The target was an FHA domain-containing protein, with this sequence: MFFLCIYKGKERMIEVERRQIIIGRPSSSLGHPDLNLQPDKNVSRRHARIFLKDGCYWIEDLGSRLGVLVNGLRVKDPRRVTFGDRILIGRTEVRMVSTELQK

The starting nanobody, numbered sequentially rather than by an antibody scheme, was: QVQLQESGGGLVQAGGSLRLSCAASGRTSSIFKMGWFRQAPGKEREFVAAISWSGGSTNYADSVKGRFTISRDNAKNTVYLQMNSLKPEDTAVYYCAALALRPNGREYQYWGQGTQVTVSS

Here is the predicted structure of the unmutated complex.
């Protein structure tokens, strides 16, 4: 899975090879998330997760302070996400980029 | 401190072929994977293909499977993208990228300047 992360105009392309992806920022007690959104201090340590279920990707807010927005709408319960959806976590925009990697 | 230099882009008719090259220089020992991304005007950058620096494992986007082949020449620190059966929707700027490991994931930290591929109908 590839993630494009945009924070204060800077783009990063991150590859994560997990079925469940914890999004957040690191802490001494919880370690590093699978998708680390430092330096965005508006991101909770365990902010959200993206997971594969029934052939679709889903996003869930993990009790974050600022919540999760998908295309401007707050995520209350786990919902489907796909390529092209704009996910806002803290002040970072996150987009899924291709899940079609083979091996 | 890795530099990537792409070459091989150009104009080609639909159904034609092109071969892109990406030469890596500098401290290449930090590279674990190299690949290609592309971006058409007004569209999001998308993954095309990648190859592991050791072991040679390859990955492709579904949209290019069977038409594109990524390969490498370790002696030249170079990866190649052979693009066959080109379609107008393959028109984009193609970027070479190199993956370095980071504590928080695998980041494509090094990027080439891009090479234009234009497929006419």
């Amino acid at each position: 899975m590839f993630f494009l992360c945009i924070y204060k105009g800077k783009e990063r392309m991150i590859e994560v090879e997990r079925r469940q992806i914890i999004i957040g920022r690191p802490s001494s007690s919880l370690g590093h998330p699978d998708l680390n959104l430092q330096p965005d201090k508006n991101v909770s340590r365990r902010h959200a997760r993206i997971f594969l279920k029934d052939g679709c990707y889903w996003i869930e807010d993990l009790g974050s302070r600022l919540g999760v927005l998908v295309n401007g709408l707050r995520v209350k319960d786990p919902r489907r996400v796909t390529f092209g959806d704009r996910i806002l976590i803290g002040r970072t925009e996150v987009r899924m980029v291709s899940t079609e990697l083979q091996k | 401190q890795v530099q990537l230099q792409e070459s091989g882009g150009g104009l080609v008719q639909a159904g034609g072929s092109l071969r892109l090259s990406c030469a890596a220089s500098g401290r290449t020992s930090s590279i674990f994977k190299m690949g290609w991304f592309r971006q058409a005007p007004g569209k999001e950058r998308e993954f095309v293909a990648a190859i592991s620096w050791s072991g040679g494992s390859t990955n492709y986007a579904d949209s290019v499977k069977g038409r594109f082949t990524i390969s490498r020449d370790n002696a030249k620190n170079t990866v190649y993208l052979q693009m066959n059966s080109l379609k107008p929707e393959d028109t984009a700027v193609y970027y070479c990228a190199a993956l370095a490991l980071r504590p928080n994931g695998r980041e494509y930290q090094y990027w080439g300047q891009g090479t234009q591929v234009t497929v006419s109908s």

All structures and effects on binding here are a prediction model's presumably reasonable guesses, not measurements.

The first trial, N104D in the nanobody's CDR3, was predicted to be deleterious relative to the starting design, which remained the reference (the best design so far). N104 had rested against target N36, whereas the aspartate variant could not be placed on the target with confidence. The two side chains are nearly the same size, so the added negative charge was the likelier problem.

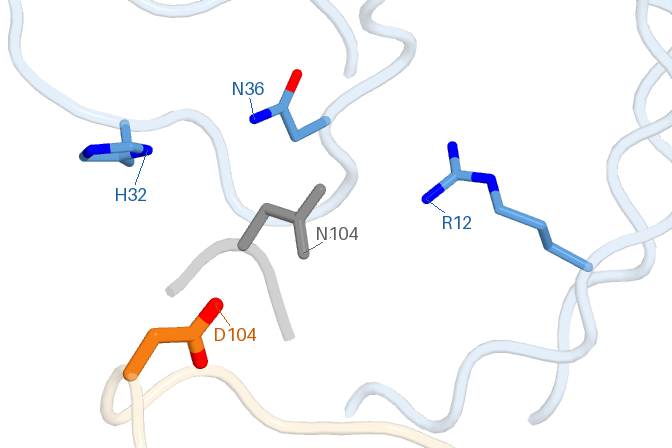
N104D overlaid on the reference pose, with the old side chain in gray, the new one in orange, and target R12, H32 and N36 in blue. Each close-up shows one of several predicted models, with close polar atoms joined by dashes; the text goes by what most predictions agree on, which may be fewer bonds.

E107D, also in CDR3, underperformed in silico. E107 had packed against target I14, and the variant had no reliable binding mode. Aspartate keeps the charge but is one methylene shorter, which suggested that this position needed the reach or aliphatic surface of glutamate.

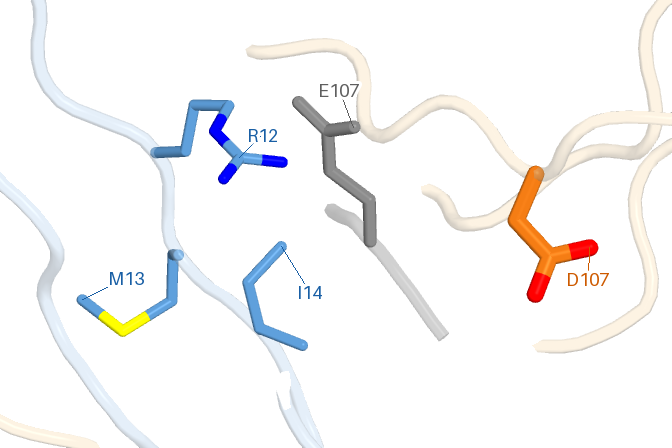
E107D overlaid on the reference pose, near target R12, M13 and I14.

T58S in CDR2 was predicted to be neutral and was not kept. Neither side chain made a consistent contact with the target. Elsewhere, binder E89 gained a contact with target L101 while binder D62 lost its packing against target E100, with no evident net effect.

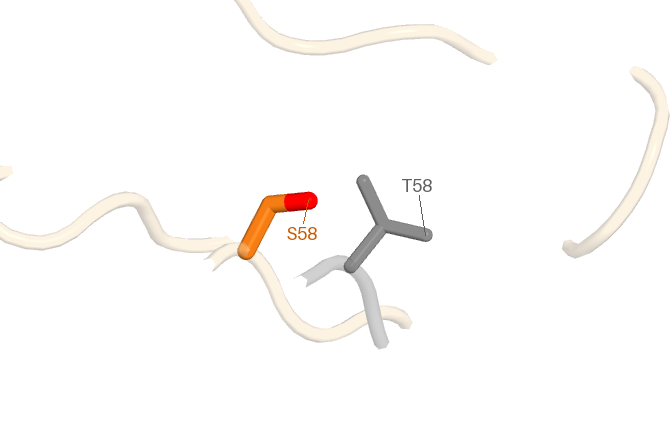
T58S, with no target residue close enough to be drawn.

With L99Y in CDR3, predicted binding was weaker. The leucine had lain against target E15, and no trustworthy complex emerged with tyrosine. A larger, more rigid ring may have fitted poorly beside that glutamate, although this trial alone could not separate the ring from its hydroxyl.

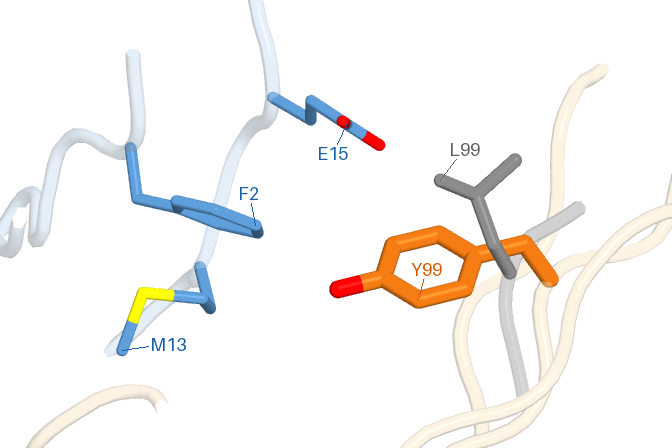
L99Y overlaid on the reference pose, near target F2, M13 and E15.

The CDR2 pair T58S/N59R left predicted binding about the same. S58 again stayed largely clear of the target, but R59 formed a salt bridge with target E15 where N59 had had no regular partner. Binder K33 already paired with E15 in the reference, so a second cation may have added too little to repay the cost of desolvating it. The pair was not carried forward.

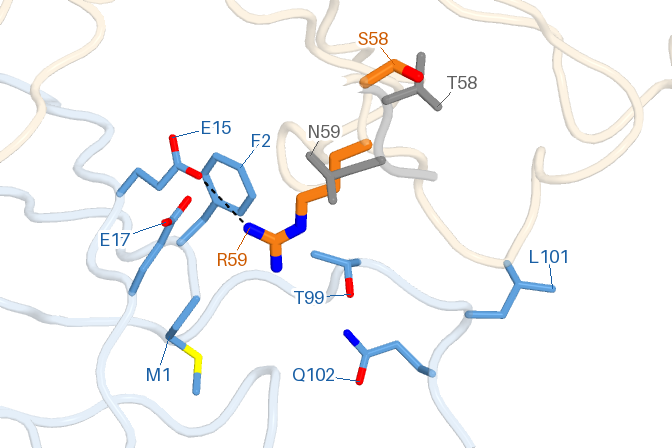
T58S/N59R, with target residues including F2, E15, E17 and L101.

R106Y in CDR3 was predicted to destabilize the complex. R106 had made a backbone-to-backbone hydrogen bond with target E15, packed against that residue and formed a salt bridge with target E17. The tyrosine variant's placement was uncertain. Tyrosine could in principle make the same backbone bond, so losing a flexible, positive side chain beside two glutamates was the more plausible cause.

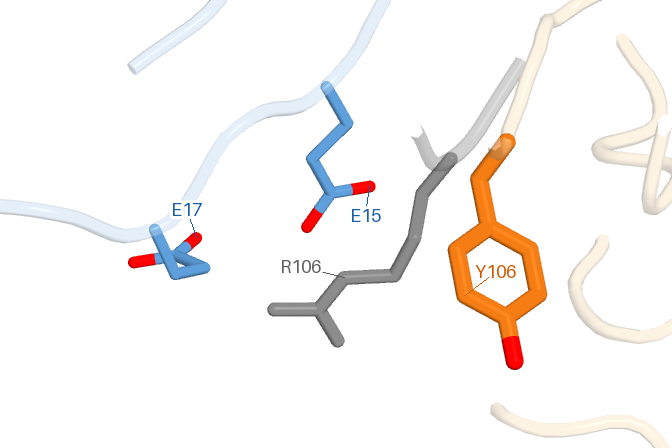
R106Y beside target E15 and E17.

N59T was computed to make little difference, and the reference stood. Neither asparagine nor threonine engaged the target consistently from this CDR2 position, so there was apparently little to gain or lose.

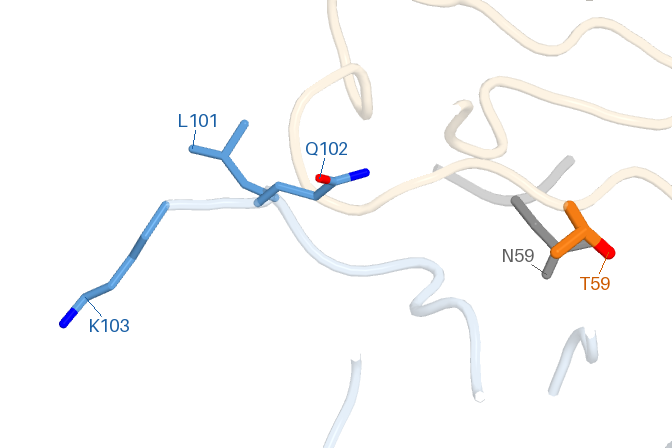
N59T with target L101, Q102 and K103.

P103L in CDR3 was predicted to be neutral as well and was set aside. The proline had only grazed target H32, and the leucine only brushed target N36. A hydrophobic side chain generally helps when it becomes buried, and this one seemed to find nowhere to settle.

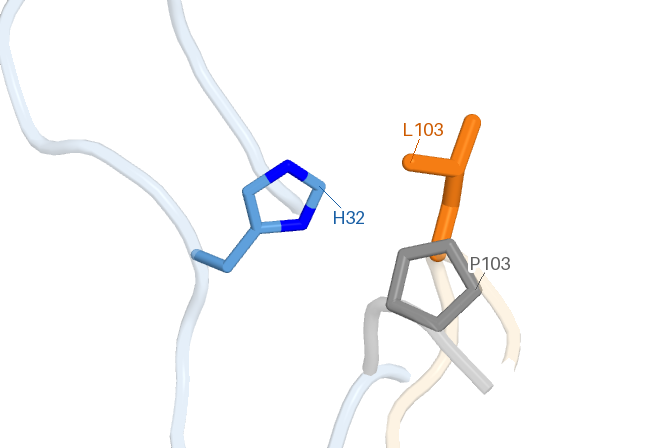
P103L near target H32.

N59D/G105L, spanning CDR2 and CDR3, was computed to be unfavorable. Neither original residue had been in regular contact with the target, and the variant gave no dependable pose, so the contacts did not explain the result. A new negative charge facing a target with several interface glutamates could have been responsible, as could a branched, nonpolar side chain in place of glycine. The trial did not distinguish them.

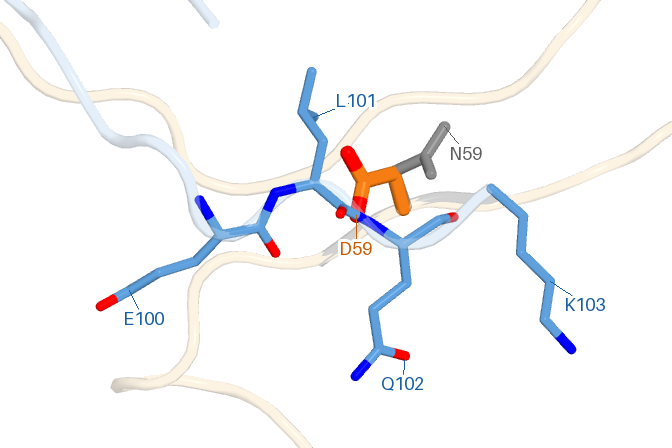
N59D overlaid on the reference pose, near target E100, L101, Q102 and K103.

L99F in CDR3 was predicted to be deleterious. Leucine had sat against target E15, while the phenylalanine variant had no convincing placement. Since phenylalanine is tyrosine without the hydroxyl, the two substitutions at this position together pointed to the size or shape of the aromatic ring as the likely difficulty.

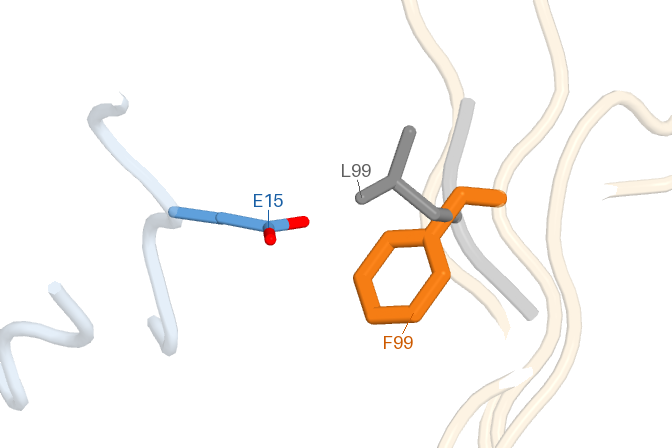
L99F overlaid on the reference pose, near target E15.

G105Q in CDR3 outperformed the reference in silico. Where glycine had made no lasting contact, glutamine packed against target I14 and N36 and hydrogen-bonded to the backbone of N36. The neighboring binder residue, N104, also gained packing against target H32. Glutamine probably suited this spot because its methylenes could lie against the isoleucine while its amide satisfied a polar backbone group, a bond that leucine's side chain could not have offered. The G105Q design became the reference.

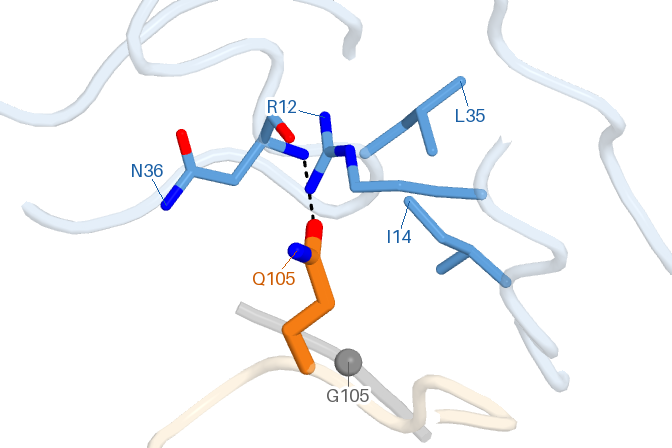
G105Q with target R12, I14, L35 and N36.

N104Y, at the adjacent CDR3 position, was predicted to stabilize the complex. In the reference, N104 had both packed against and hydrogen-bonded to H32, in a target loop. Tyrosine kept the packing without the hydrogen bond, so its broad ring may have offered the histidine enough surface to outweigh that loss. Taken with N104D, tried before Q105 was present, this suggested a site better served by an uncharged aromatic group than by a small acid. The reference now carried N104Y/G105Q.

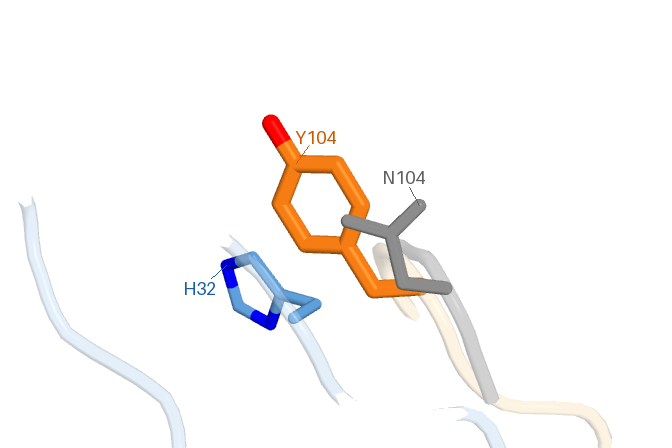
N104Y beside target H32.

With K33R/R106H, in CDR1 and CDR3, predicted binding was much weaker. K33 had formed salt bridges with target E15 and E17, and R106 had lain against E15 and hydrogen-bonded to it through the backbone. The variant could not be positioned reliably. Histidine is shorter than arginine and mostly uncharged at neutral pH, while arginine has a bulkier tip than lysine. Either substitution, or both, might have disturbed the fit around this acidic patch.

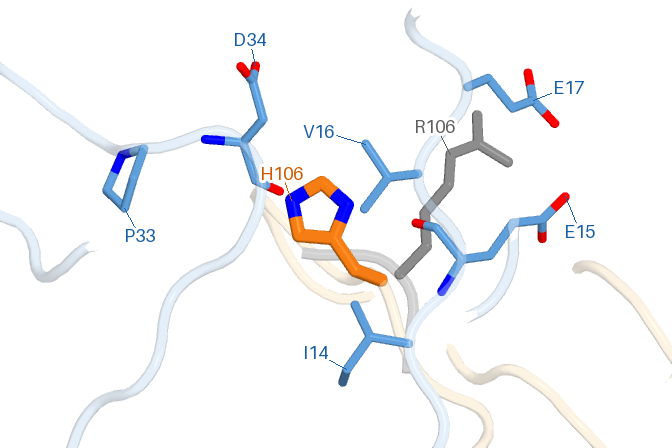
R106H overlaid on the reference pose, near target residues including I14, E15 and E17.

Y108F in CDR3 was predicted to be neutral, leaving the reference unchanged. Like tyrosine, phenylalanine packed against target F2 and M13 and made a backbone-to-backbone hydrogen bond with M13. It gave up tyrosine's packing and hydrogen bond with target E15. The ring and backbone thus seemed to do the useful work, perhaps because the hydroxyl's bond to a glutamate was worth little more than bonds to water.

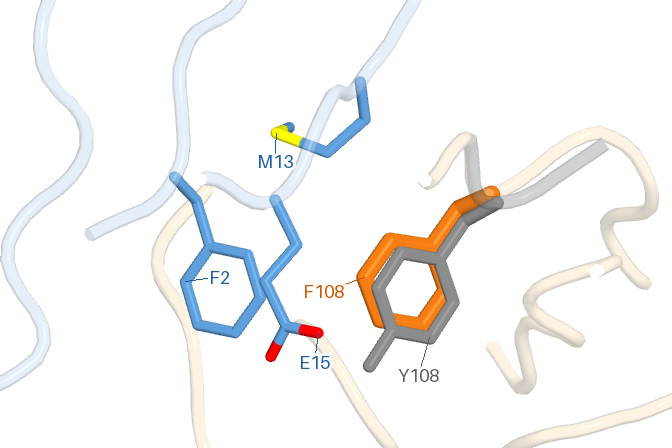
Y108F with target F2, M13 and E15.

The CDR3 pair P103G/Y108F was computed to be strongly favorable. F108 again kept the contacts with target F2 and M13 and lost those with E15, while neither proline nor glycine at position 103 touched the target consistently. The nanobody shifted on the target, and binder N59 gained packing against target T99. Meanwhile, binder K33 lost its salt bridge to target E17, binder D62 its backbone hydrogen bond to target T99, and binder S63 its packing against target L101. These contacts did not readily explain so large a gain.

Because Y108F alone had been neutral, P103G was implicated, although whether it needed F108 alongside it was not tested. P103L had made little difference in the starting design, so simply removing proline did not appear to be enough. Glycine may have allowed a loop conformation that neither proline nor leucine could easily adopt. Both substitutions joined the reference.

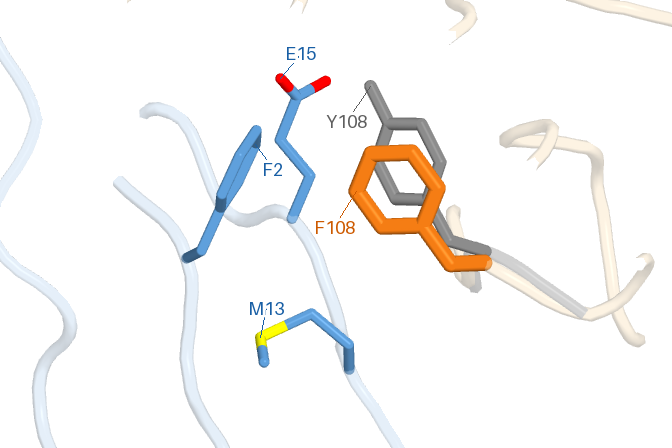
Y108F in the P103G/Y108F variant, with target F2, M13 and E15.

K33R/R106H, tried on this new reference, underperformed in silico. R33 retained the salt bridge that lysine had made with target E15 and also packed against it. H106 kept the backbone hydrogen bond with E15 but lost the salt bridge that R106 made to it in the reference. Elsewhere, binder D62 gained a hydrogen bond to target S98. The missing charge pair was a plausible cost, though the trial could not assign the result to either substitution.

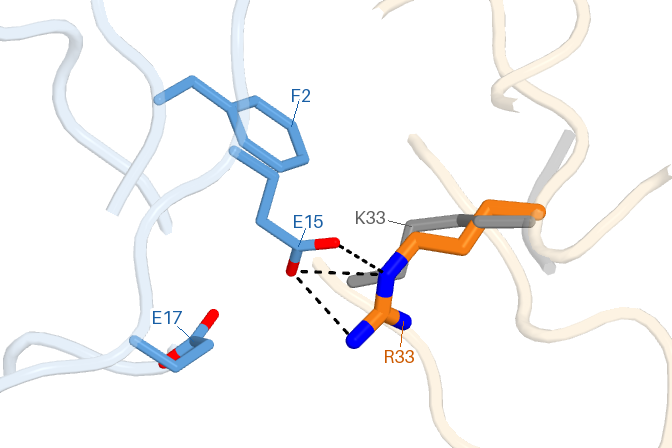
K33R in the K33R/R106H variant, with target F2, E15 and E17.

K33R/S52N, in CDR1 and CDR2, was predicted to destabilize the complex. Arginine preserved the salt bridge with target E15, and neither serine nor asparagine at position 52 had a regular target partner. Binder N59 lost its packing against target T99, but the contacts at the substituted positions offered no explanation. Every variant containing K33R had fallen behind its reference, which cast suspicion on it, although it was never tested alone.

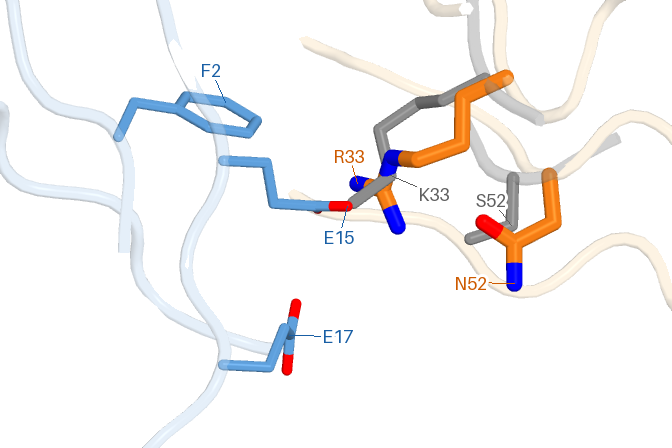
K33R/S52N with target F2, E15 and E17.

The best design overall carried P103G/N104Y/G105Q/Y108F, all in CDR3. It far outperformed the starting nanobody in silico, and its interface was predicted with confidence. Its sequence was: QVQLQESGGGLVQAGGSLRLSCAASGRTSSIFKMGWFRQAPGKEREFVAAISWSGGSTNYADSVKGRFTISRDNAKNTVYLQMNSLKPEDTAVYYCAALALRGYQREFQYWGQGTQVTVSS

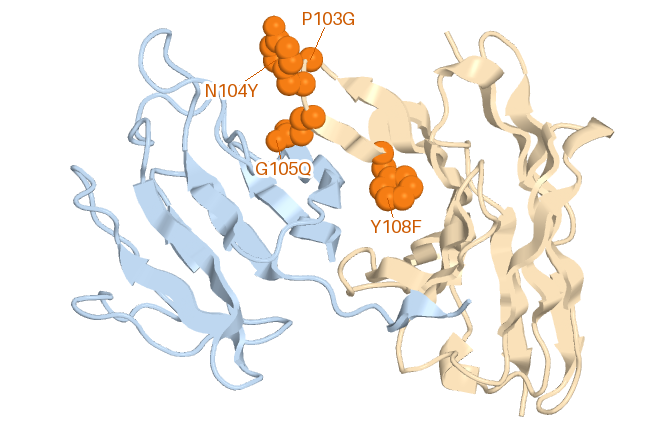
The final complex, with the target in pale blue, the nanobody in pale orange, and the side chains that differ from the start as orange spheres.

For this target, the predictions favored a CDR3 lying along the target strand from R12 to E15, held by backbone hydrogen bonds from binder R106 to target E15 and from binder F108 to target M13. Around target E15, they favored long, positive side chains at binder positions 33 and 106, with lysine and arginine respectively the best combination tried, and leucine at 99. Position 108 did well with an aromatic ring against target F2 and M13, with no need for a hydroxyl. Position 107 preferred glutamate, which in the final model lay against target I14 and formed a salt bridge with target R12. The predicted gains came with glutamine at 105 reaching target I14 and the N36 backbone, tyrosine at 104 against target H32, and glycine at 103 in company with F108.

The final model also drew support from outside CDR3. Binder framework residues F37 and F47 together covered target F2, M13, V97 and T99, while binder E44 paired with target R86 and R95, and binder K65 with target E100. Binder T58, N59 and Y60 lay along target T99 to Q102, partly through backbone hydrogen bonds. The framework positions were never varied, so their preferences remained unknown, and the single substitutions at 58 and 59 changed little.

The predictions argued against aromatic rings at binder position 99, aspartate at 104 or 107, and giving up arginine's charge and reach at 106. K33R, S52N, N59D, G105L and R106H appeared only in pairs computed to be unfavorable, so each deserved caution, although their individual effects remained unresolved.